Mutations in a minibinder against an HPr domain-containing protein

The target is an HPr domain-containing protein from Spirochaetota.

Target sequence: MVRKKAVIKNKAGIHVRPTGVIINSVKNINASIVVRAKGMESDLKDHVSLLAMGLLQGDTVEIIVSGDNEEEVGEKIKELFEKKYDFPPRSEVQP

Starting binder sequence: PSAKELLEEFAPVAKEFMGLMKEAGSKDAINMAKTALEQLQEMYKTGSVSEAKLMELIRRVMKQIKADIEMYLQ

The predicted pose of the binder on its target:
């Protein structure tokens, strides 16, 4: 079992689109994953649990991983939560 | 409001967001919003969580989707 901490760096936090990226990135991992923040937790398997956390820039997330390659998995999850996500606004979308 | 009423309020918000994400070409965001709506509807149908917990989850998810709509439209 490994425990890591991530600090959210994305200015808009972990809103709808980053949530989808994170869940998709870990969906094939065989290890047991639990993340905790703000008195809530998610296993990164259901979209509602992670999105409902309302993670904002500066929030700390505790990452708990048990199983195969748990150190590598924990580090990958930390990087996913600390990543800066850049999504274009409507004005940059071609008609 | 009841959980049913709150879920009825959320569904059109999720649909609006999915329409905007179709315009943006973001299939992942469409799938995210669709899956979240389906998960909340399933919780309501099965009673897998308390009504108070379900209402809190709907409010939190709807708040995030509304914020994403605002970010996209700015």
């Amino acid at each position: 079992m490994v425990r890591k901490k991530a600090v959210i760096k994305n200015k808009a936090g972990i809103h709808v689109r980053p949530t989808g990226v994170i869940i998709n990135s870990v969906k094939n991992i065989n290890a047991s994953i639990v993340v905790r923040a703000k008195g809530m937790e998610s296993d990164l398997k259901d979209h509602v649990s992670l999105l409902a956390m309302g993670l904002l820039q500066g929030d700390t997330v505790e990452i708990i991983v048990s199983g195969d390659n748990e150190e590598e998995v924990g580090e990958k999850i930390k990087e996913l939560f600390e990543k800066k996500y850049d999504f274009p606004p409507r004005s940059e979308v071609q008609p | 409001p009841s959980a049913k009423e709150l879920l009825e309020e959320f569904a059109p918000v999720a649909k609006e967001f999915m329409g905007l994400m179709k315009e943006a070409g973001s299939k992942d965001a469409i799938n995210m919003a669709k899956t979240a709506l389906e998960q909340l509807q399933e919780m309501y149908k099965t009673g897998s969580v308390s009504e108070a917990k379900l209402m809190e989850l709907i409010r939190r998810v709807m708040k995030q989707i509304k914020a994403d709509i605002e970010m996209y439209l700015q």

All structures and all effects on binding described here are computed predictions, not measurements.

The first trial changes binder Met32 to Ala, in helix 2, where the methionine lies against target Val16, Thr19, His47 and Leu51. Carrying this mutation, the binder is predicted to interact more strongly than the starting design, and it becomes the current lead. Ala32 touches only target Val16, but binder Asp28 gains contact with target Arg17 and binder Gln39 with target His47. Removing bulk probably lets the helix settle more comfortably.

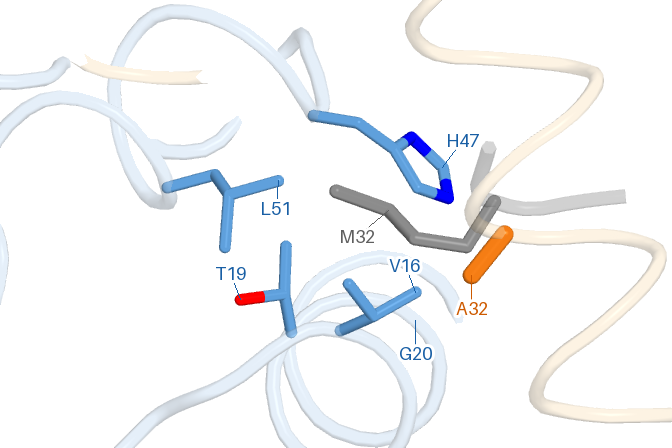
Met32 to Ala near target Val16, Thr19, His47 and Leu51, with the old side chain gray, the new one orange and target residues blue. Each close-up shows one of several predicted models, with close polar atoms joined by dashes; some don't hold up in repeat predictions, and the text doesn't count them.

Trial 2 changes binder Arg60 to Trp, in helix 3, where the arginine rests on target Met40 and Ala52. Modelled binding drops sharply relative to the current lead. Trp60 trades those contacts for target Gly54 and a hydrogen bond to the Leu51 backbone. The site may prefer a long, flexible, positive side chain to a rigid ring.

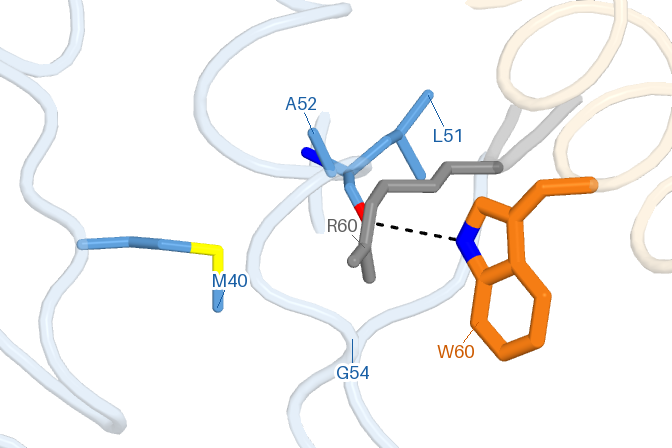
Arg60 to Trp near target Met40, Leu51, Ala52 and Gly54.

Trial 3 changes binder Asp68 to Phe, in helix 3. The aspartate contacts target His15 and hydrogen bonds to the Val16 backbone. Following the mutation, the complex is predicted to be less stable than the current lead's. Phe68 still meets target His15 but cannot accept the backbone hydrogen bond, which likely explains the loss.

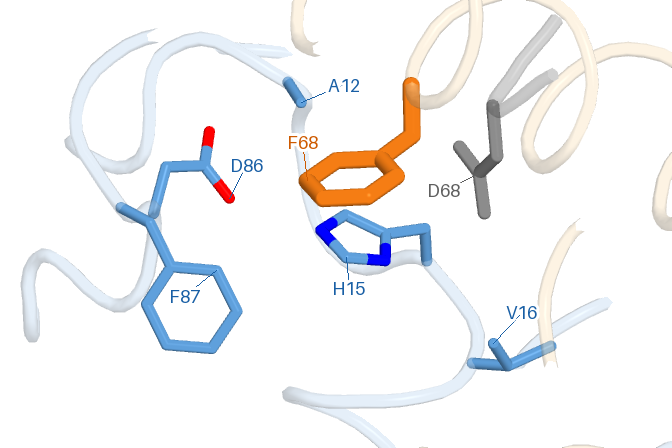
Asp68 to Phe near target Ala12, His15, Val16 and Phe87.

Trial 4 changes binder Ala36 to Ser, at a helix 2 position that grazes target His47 and Val48. Predicted affinity falls below that of the current lead. Ser36 also brushes target Leu51, while binder Gln39 loses target His47 and binder Met43 loses target Val48. A hydroxyl may be poorly suited to this largely nonpolar patch.

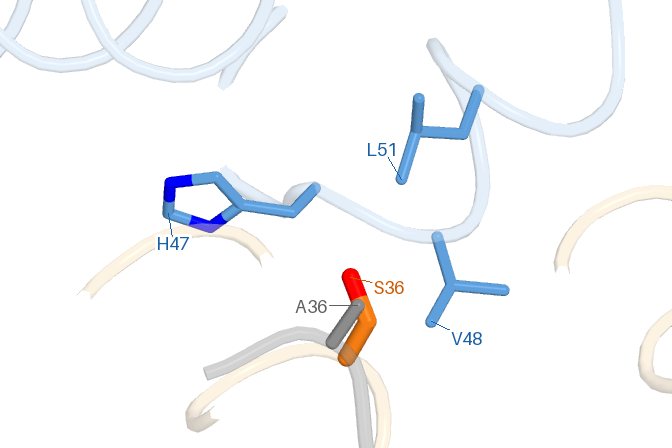
Ala36 to Ser near target His47, Val48 and Leu51.

Trial 5 changes binder Ala33 to Leu, in helix 2, where the alanine has only glancing contact with target Val16. The prediction is that binding stays about the same, so the current lead is kept. Leu33 is no more engaged with target Val16, suggesting that its extra bulk adds little to the interface.

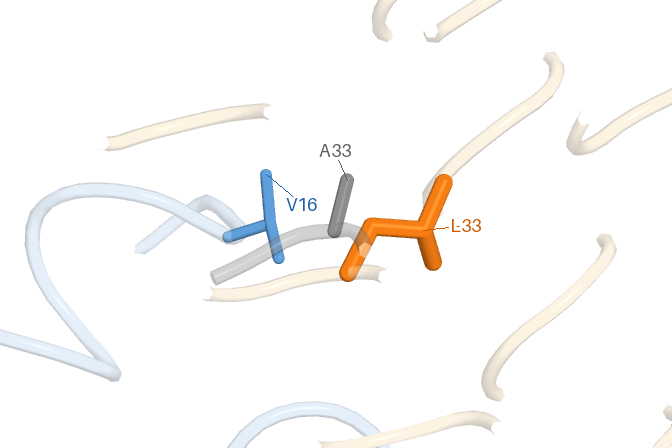
Ala33 to Leu near target Val16.

Trial 6 changes binder Tyr72 to Leu, near the end of helix 3, where the tyrosine lies against target Phe87 and Arg90. Taken alone, this variant is expected to bind about as tightly as the current lead, which stays in place. Leu72 keeps target Phe87 and loses Arg90, so a nonaromatic hydrophobic side chain appears sufficient.

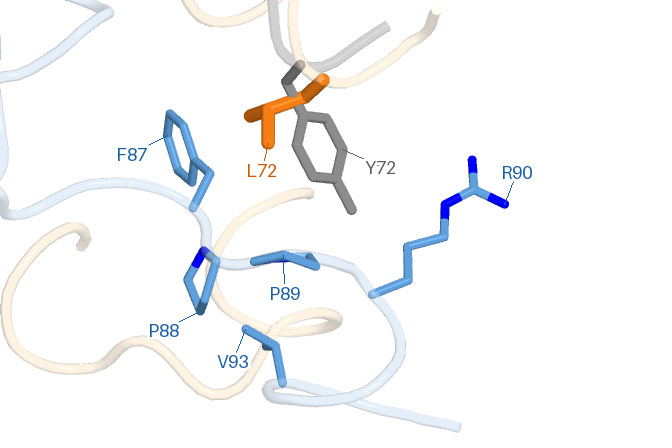
Tyr72 to Leu near target Phe87, Pro89, Arg90 and Val93.

Trial 7 combines binder Leu57 to Ala, Arg60 to Glu and Gln64 to Arg, all in helix 3. On the target, the old residues touch Val48, Met40 and Ala52, and His15 and Leu51, respectively. Carrying these mutations, the binder forms a far weaker predicted interaction than the current lead. Ala57 scarcely reaches target Val48, and Glu60 loses target Met40. Arg64 leaves target Leu51 and hydrogen bonds to the backbone of target Ala12, Ile14 and Leu55. Lost packing may outweigh the new bonds, though no single mutation can be blamed.

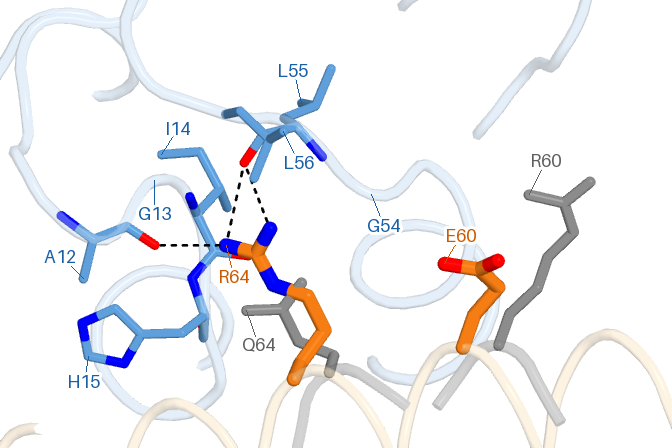
Gln64 to Arg and Arg60 to Glu near target Ala12, Ile14, His15 and Leu55.

Trial 8 combines binder Ala29 to Gln in helix 2 with Asp68 to Ala and Tyr72 to Asn. On the target, the old residues contact Arg17, His15 and Val16, and Phe87 and Arg90, respectively. Modelled binding drops far below that of the current lead. The variant cannot be placed reliably, so its contacts are unknown. Removing the carboxylate at binder position 68 plausibly contributes, given trial 3.

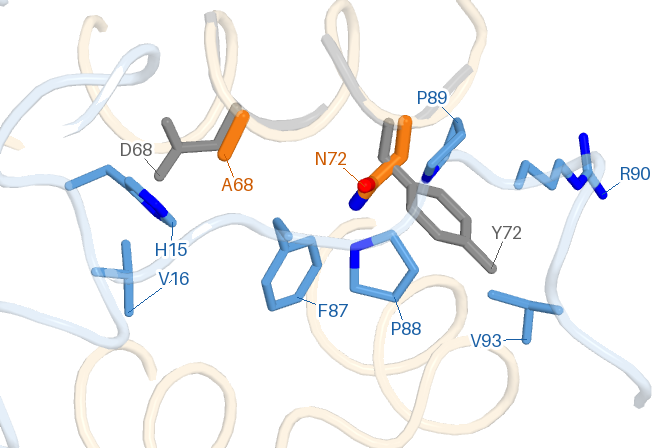
Tyr72 to Asn and Asp68 to Ala, overlaid on the earlier design's pose, near target His15, Val16, Phe87 and Arg90.

Trial 9 combines binder Phe17 to Trp in helix 1 with Asp28 to Ala and Ala33 to Ile in helix 2. Phe17 rests on target Val16, Ala33 grazes it, and Asp28 forms a salt bridge with target Arg17. Following these mutations, the predicted complex is much less stable than the current lead's. Trp17 shifts to target Arg17, Ile33 presses on target Val16, and Ala28 has no consistent partner. Crowding and the missing polar side chain are both possible causes.

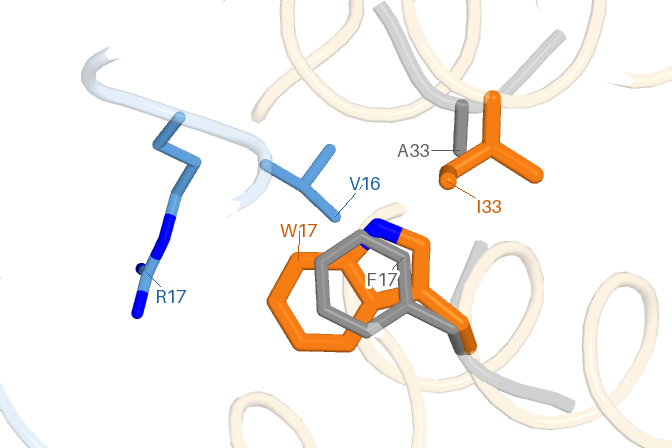
Phe17 to Trp and Ala33 to Ile near target Val16 and Arg17.

Trial 10 changes only binder Asp28 to Asn, replacing the salt bridge partner of target Arg17 with a neutral amide. Predicted affinity rises greatly, and the variant becomes the current lead. Asn28 lies against target Gly20 and Asn24, while binder Met21 now contacts target Arg17, binder Glu23 contacts target Arg90 and binder Ala32 moves to target His47. The amide seems to suit this uncharged stretch of target helix, allowing a better overall fit.

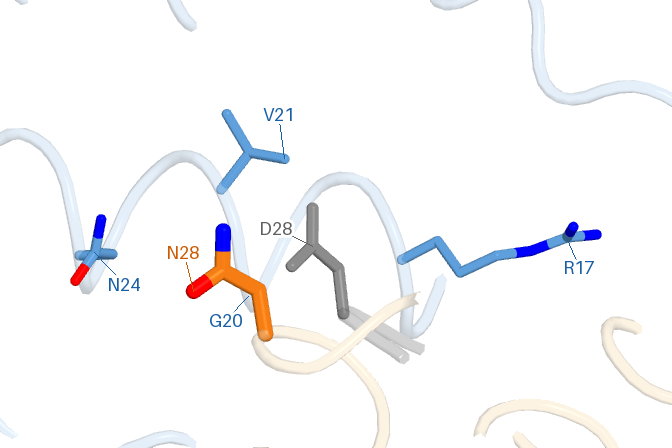
Asp28 to Asn near target Arg17, Gly20, Val21 and Asn24.

Trial 11 changes binder Asn28 to Thr, at the contact with target Gly20 and Asn24. The mutation is predicted to weaken binding relative to the current lead. Thr28 retains only target Gly20, probably because its shorter, branched side chain cannot reach Asn24. Neutrality alone appears insufficient.

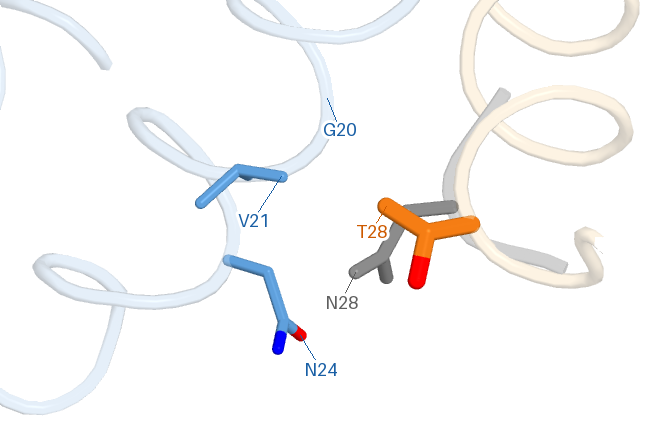
Asn28 to Thr near target Gly20, Val21 and Asn24.

Trial 12 changes binder Asp68 to Asn. In the current lead, the aspartate hydrogen bonds to target His15 and the backbone of Val16 and Arg17, and forms a salt bridge with Arg17. Taken alone, this variant is expected to bind far less tightly. Asn68 still touches target His15 but makes none of those bonds. Since both Phe and the similarly sized Asn lose the backbone bonding, the site probably needs the carboxylate itself.

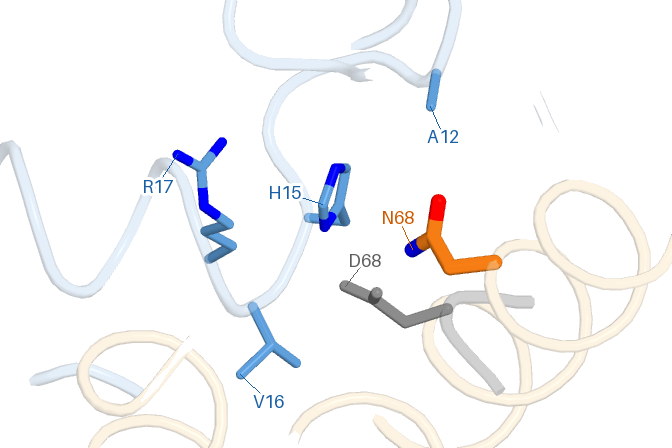
Asp68 to Asn near target Ala12, His15, Val16 and Arg17.

Trial 13 combines binder Ala36 to Glu, Arg60 to Leu and the terminal Gln74 to His. Ala36 grazes target Val48 and Leu51, Arg60 contacts target Ala52 and bonds to its backbone, and Gln74 brushes target Pro89. Carrying these mutations, the binder is predicted to interact far more weakly than the current lead. No dependable binding arrangement emerges. A charge beside the nonpolar patch and loss of the arginine would each fit earlier trials, but their effects cannot be separated.

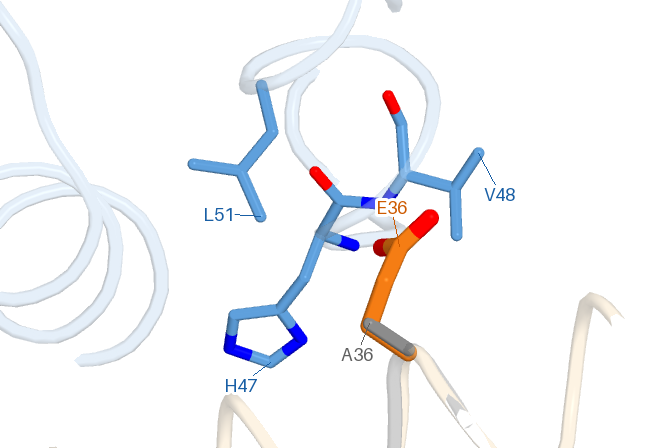
Ala36 to Glu, overlaid on the earlier design's pose, near target His47, Val48 and Leu51.

Trial 14 combines binder Phe10 to Leu, Ser26 to Asp and Met55 to Lys. Phe10 and Met55 have no persistent target contacts, and Ser26, in the loop between helices 1 and 2, only skims target Arg17. Modelled binding rises, and all three mutations enter the current lead. Asp26 lies against target Arg17 and forms a salt bridge, while Leu10 and Lys55 remain out of contact. The new charge pair is a plausible cause, although this trial does not isolate it.

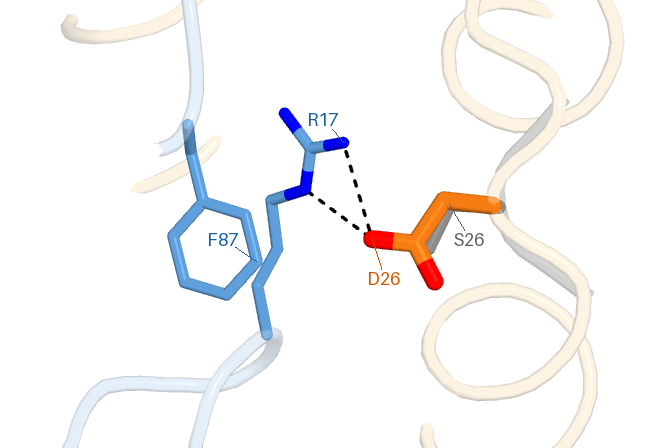
Ser26 to Asp near target Arg17 and Phe87.

Trial 15 changes binder Asp26 to Ser, at the salt bridge with target Arg17, keeping Leu10 and Lys55. Following the mutation, the predicted complex is much less stable than the current lead's. Ser26 hardly reaches target Arg17, and binder Met21, Glu23 and Asn28 also lose contacts. This isolates Asp26 as important in this background, probably because it anchors the loop, and gives no sign that Leu10 and Lys55 help by themselves.

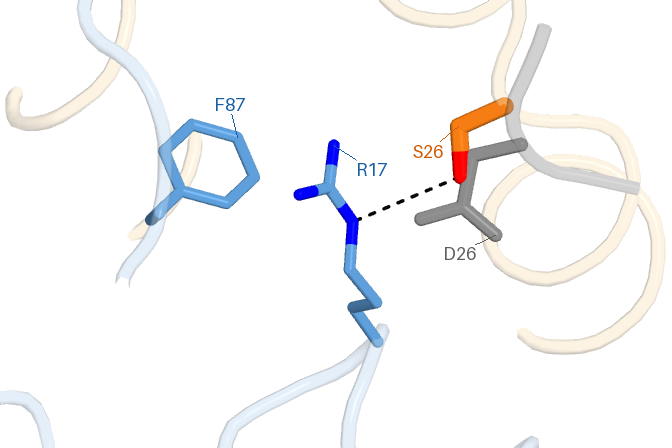
Asp26 to Ser near target Arg17 and Phe87.

Trial 16 combines binder Phe17 to Ile and Ala24 to Gln in helix 1 with Ala32 to Val. Phe17 rests on target Val16, Ala24 grazes target Arg17 and Val93, and Ala32 contacts target His47. Predicted affinity falls far below that of the current lead. Neither Ile17 nor Gln24 holds a target contact, and binder Glu23 loses its salt bridge with target Arg90. Val32 adds target Val16 and Thr19, as Met32 once did. Renewed crowding and a disengaged helix 1 may both contribute.

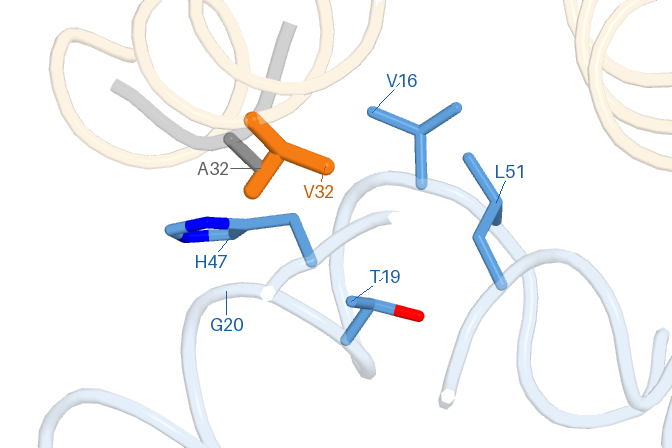
Ala32 to Val near target Val16, Thr19, His47 and Leu51.

Trial 17 changes binder Gln64 to Leu, where the glutamine lies against target Leu51 and hydrogen bonds to its backbone. The prediction is that binding is essentially unchanged, and the current lead is retained. Leu64 contacts target His15 and Leu51, so added packing may offset the lost bond.

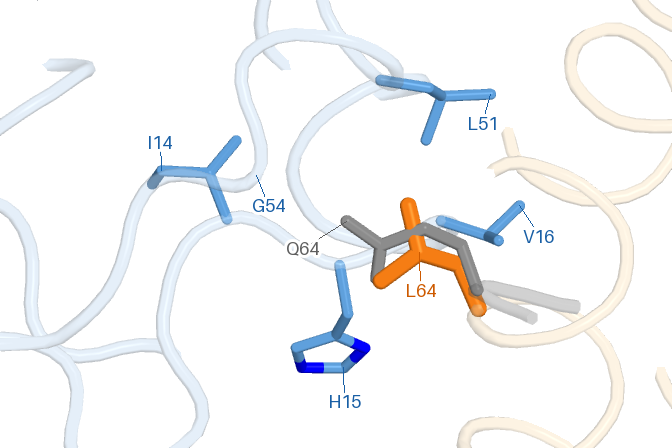
Gln64 to Leu near target His15, Val16, Leu51 and Gly54.

The best design overall comes from trial 14 and is predicted to bind far better than the starting design. It carries Phe10 to Leu, Ser26 to Asp, Asp28 to Asn, Met32 to Ala and Met55 to Lys.

Final binder sequence: PSAKELLEELAPVAKEFMGLMKEAGDKNAINAAKTALEQLQEMYKTGSVSEAKLKELIRRVMKQIKADIEMYLQ

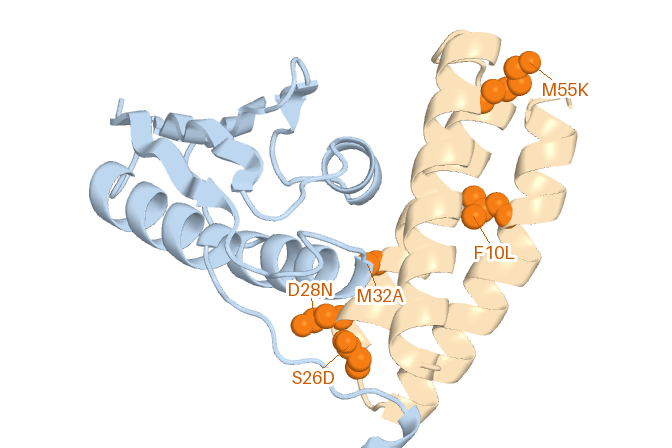
The whole final complex, with the target pale blue, the binder pale orange and side chains that differ from the start as orange spheres.

The predictions favor a binder that surrounds target His15, Val16 and Arg17 with two carboxylates: Asp68 for His15 and the adjoining backbone, and Asp26 for the Arg17 side chain. They favor Asn over Asp or Thr at binder position 28, facing target Gly20 and Asn24, small alanines at positions 32 and 36 near target His47 and Val48, and Arg60 beside target Ala52. Binder Phe17 covers target Val16, and binder Leu40, Leu57 and Val61 cover target Val48 and Leu51, although none was tested alone. Leucine is tolerated at binder positions 33, 64 and 72 without predicted gain. The changes to avoid are loss of either aspartate, added bulk at position 32, polarity at position 36 and replacement of Arg60.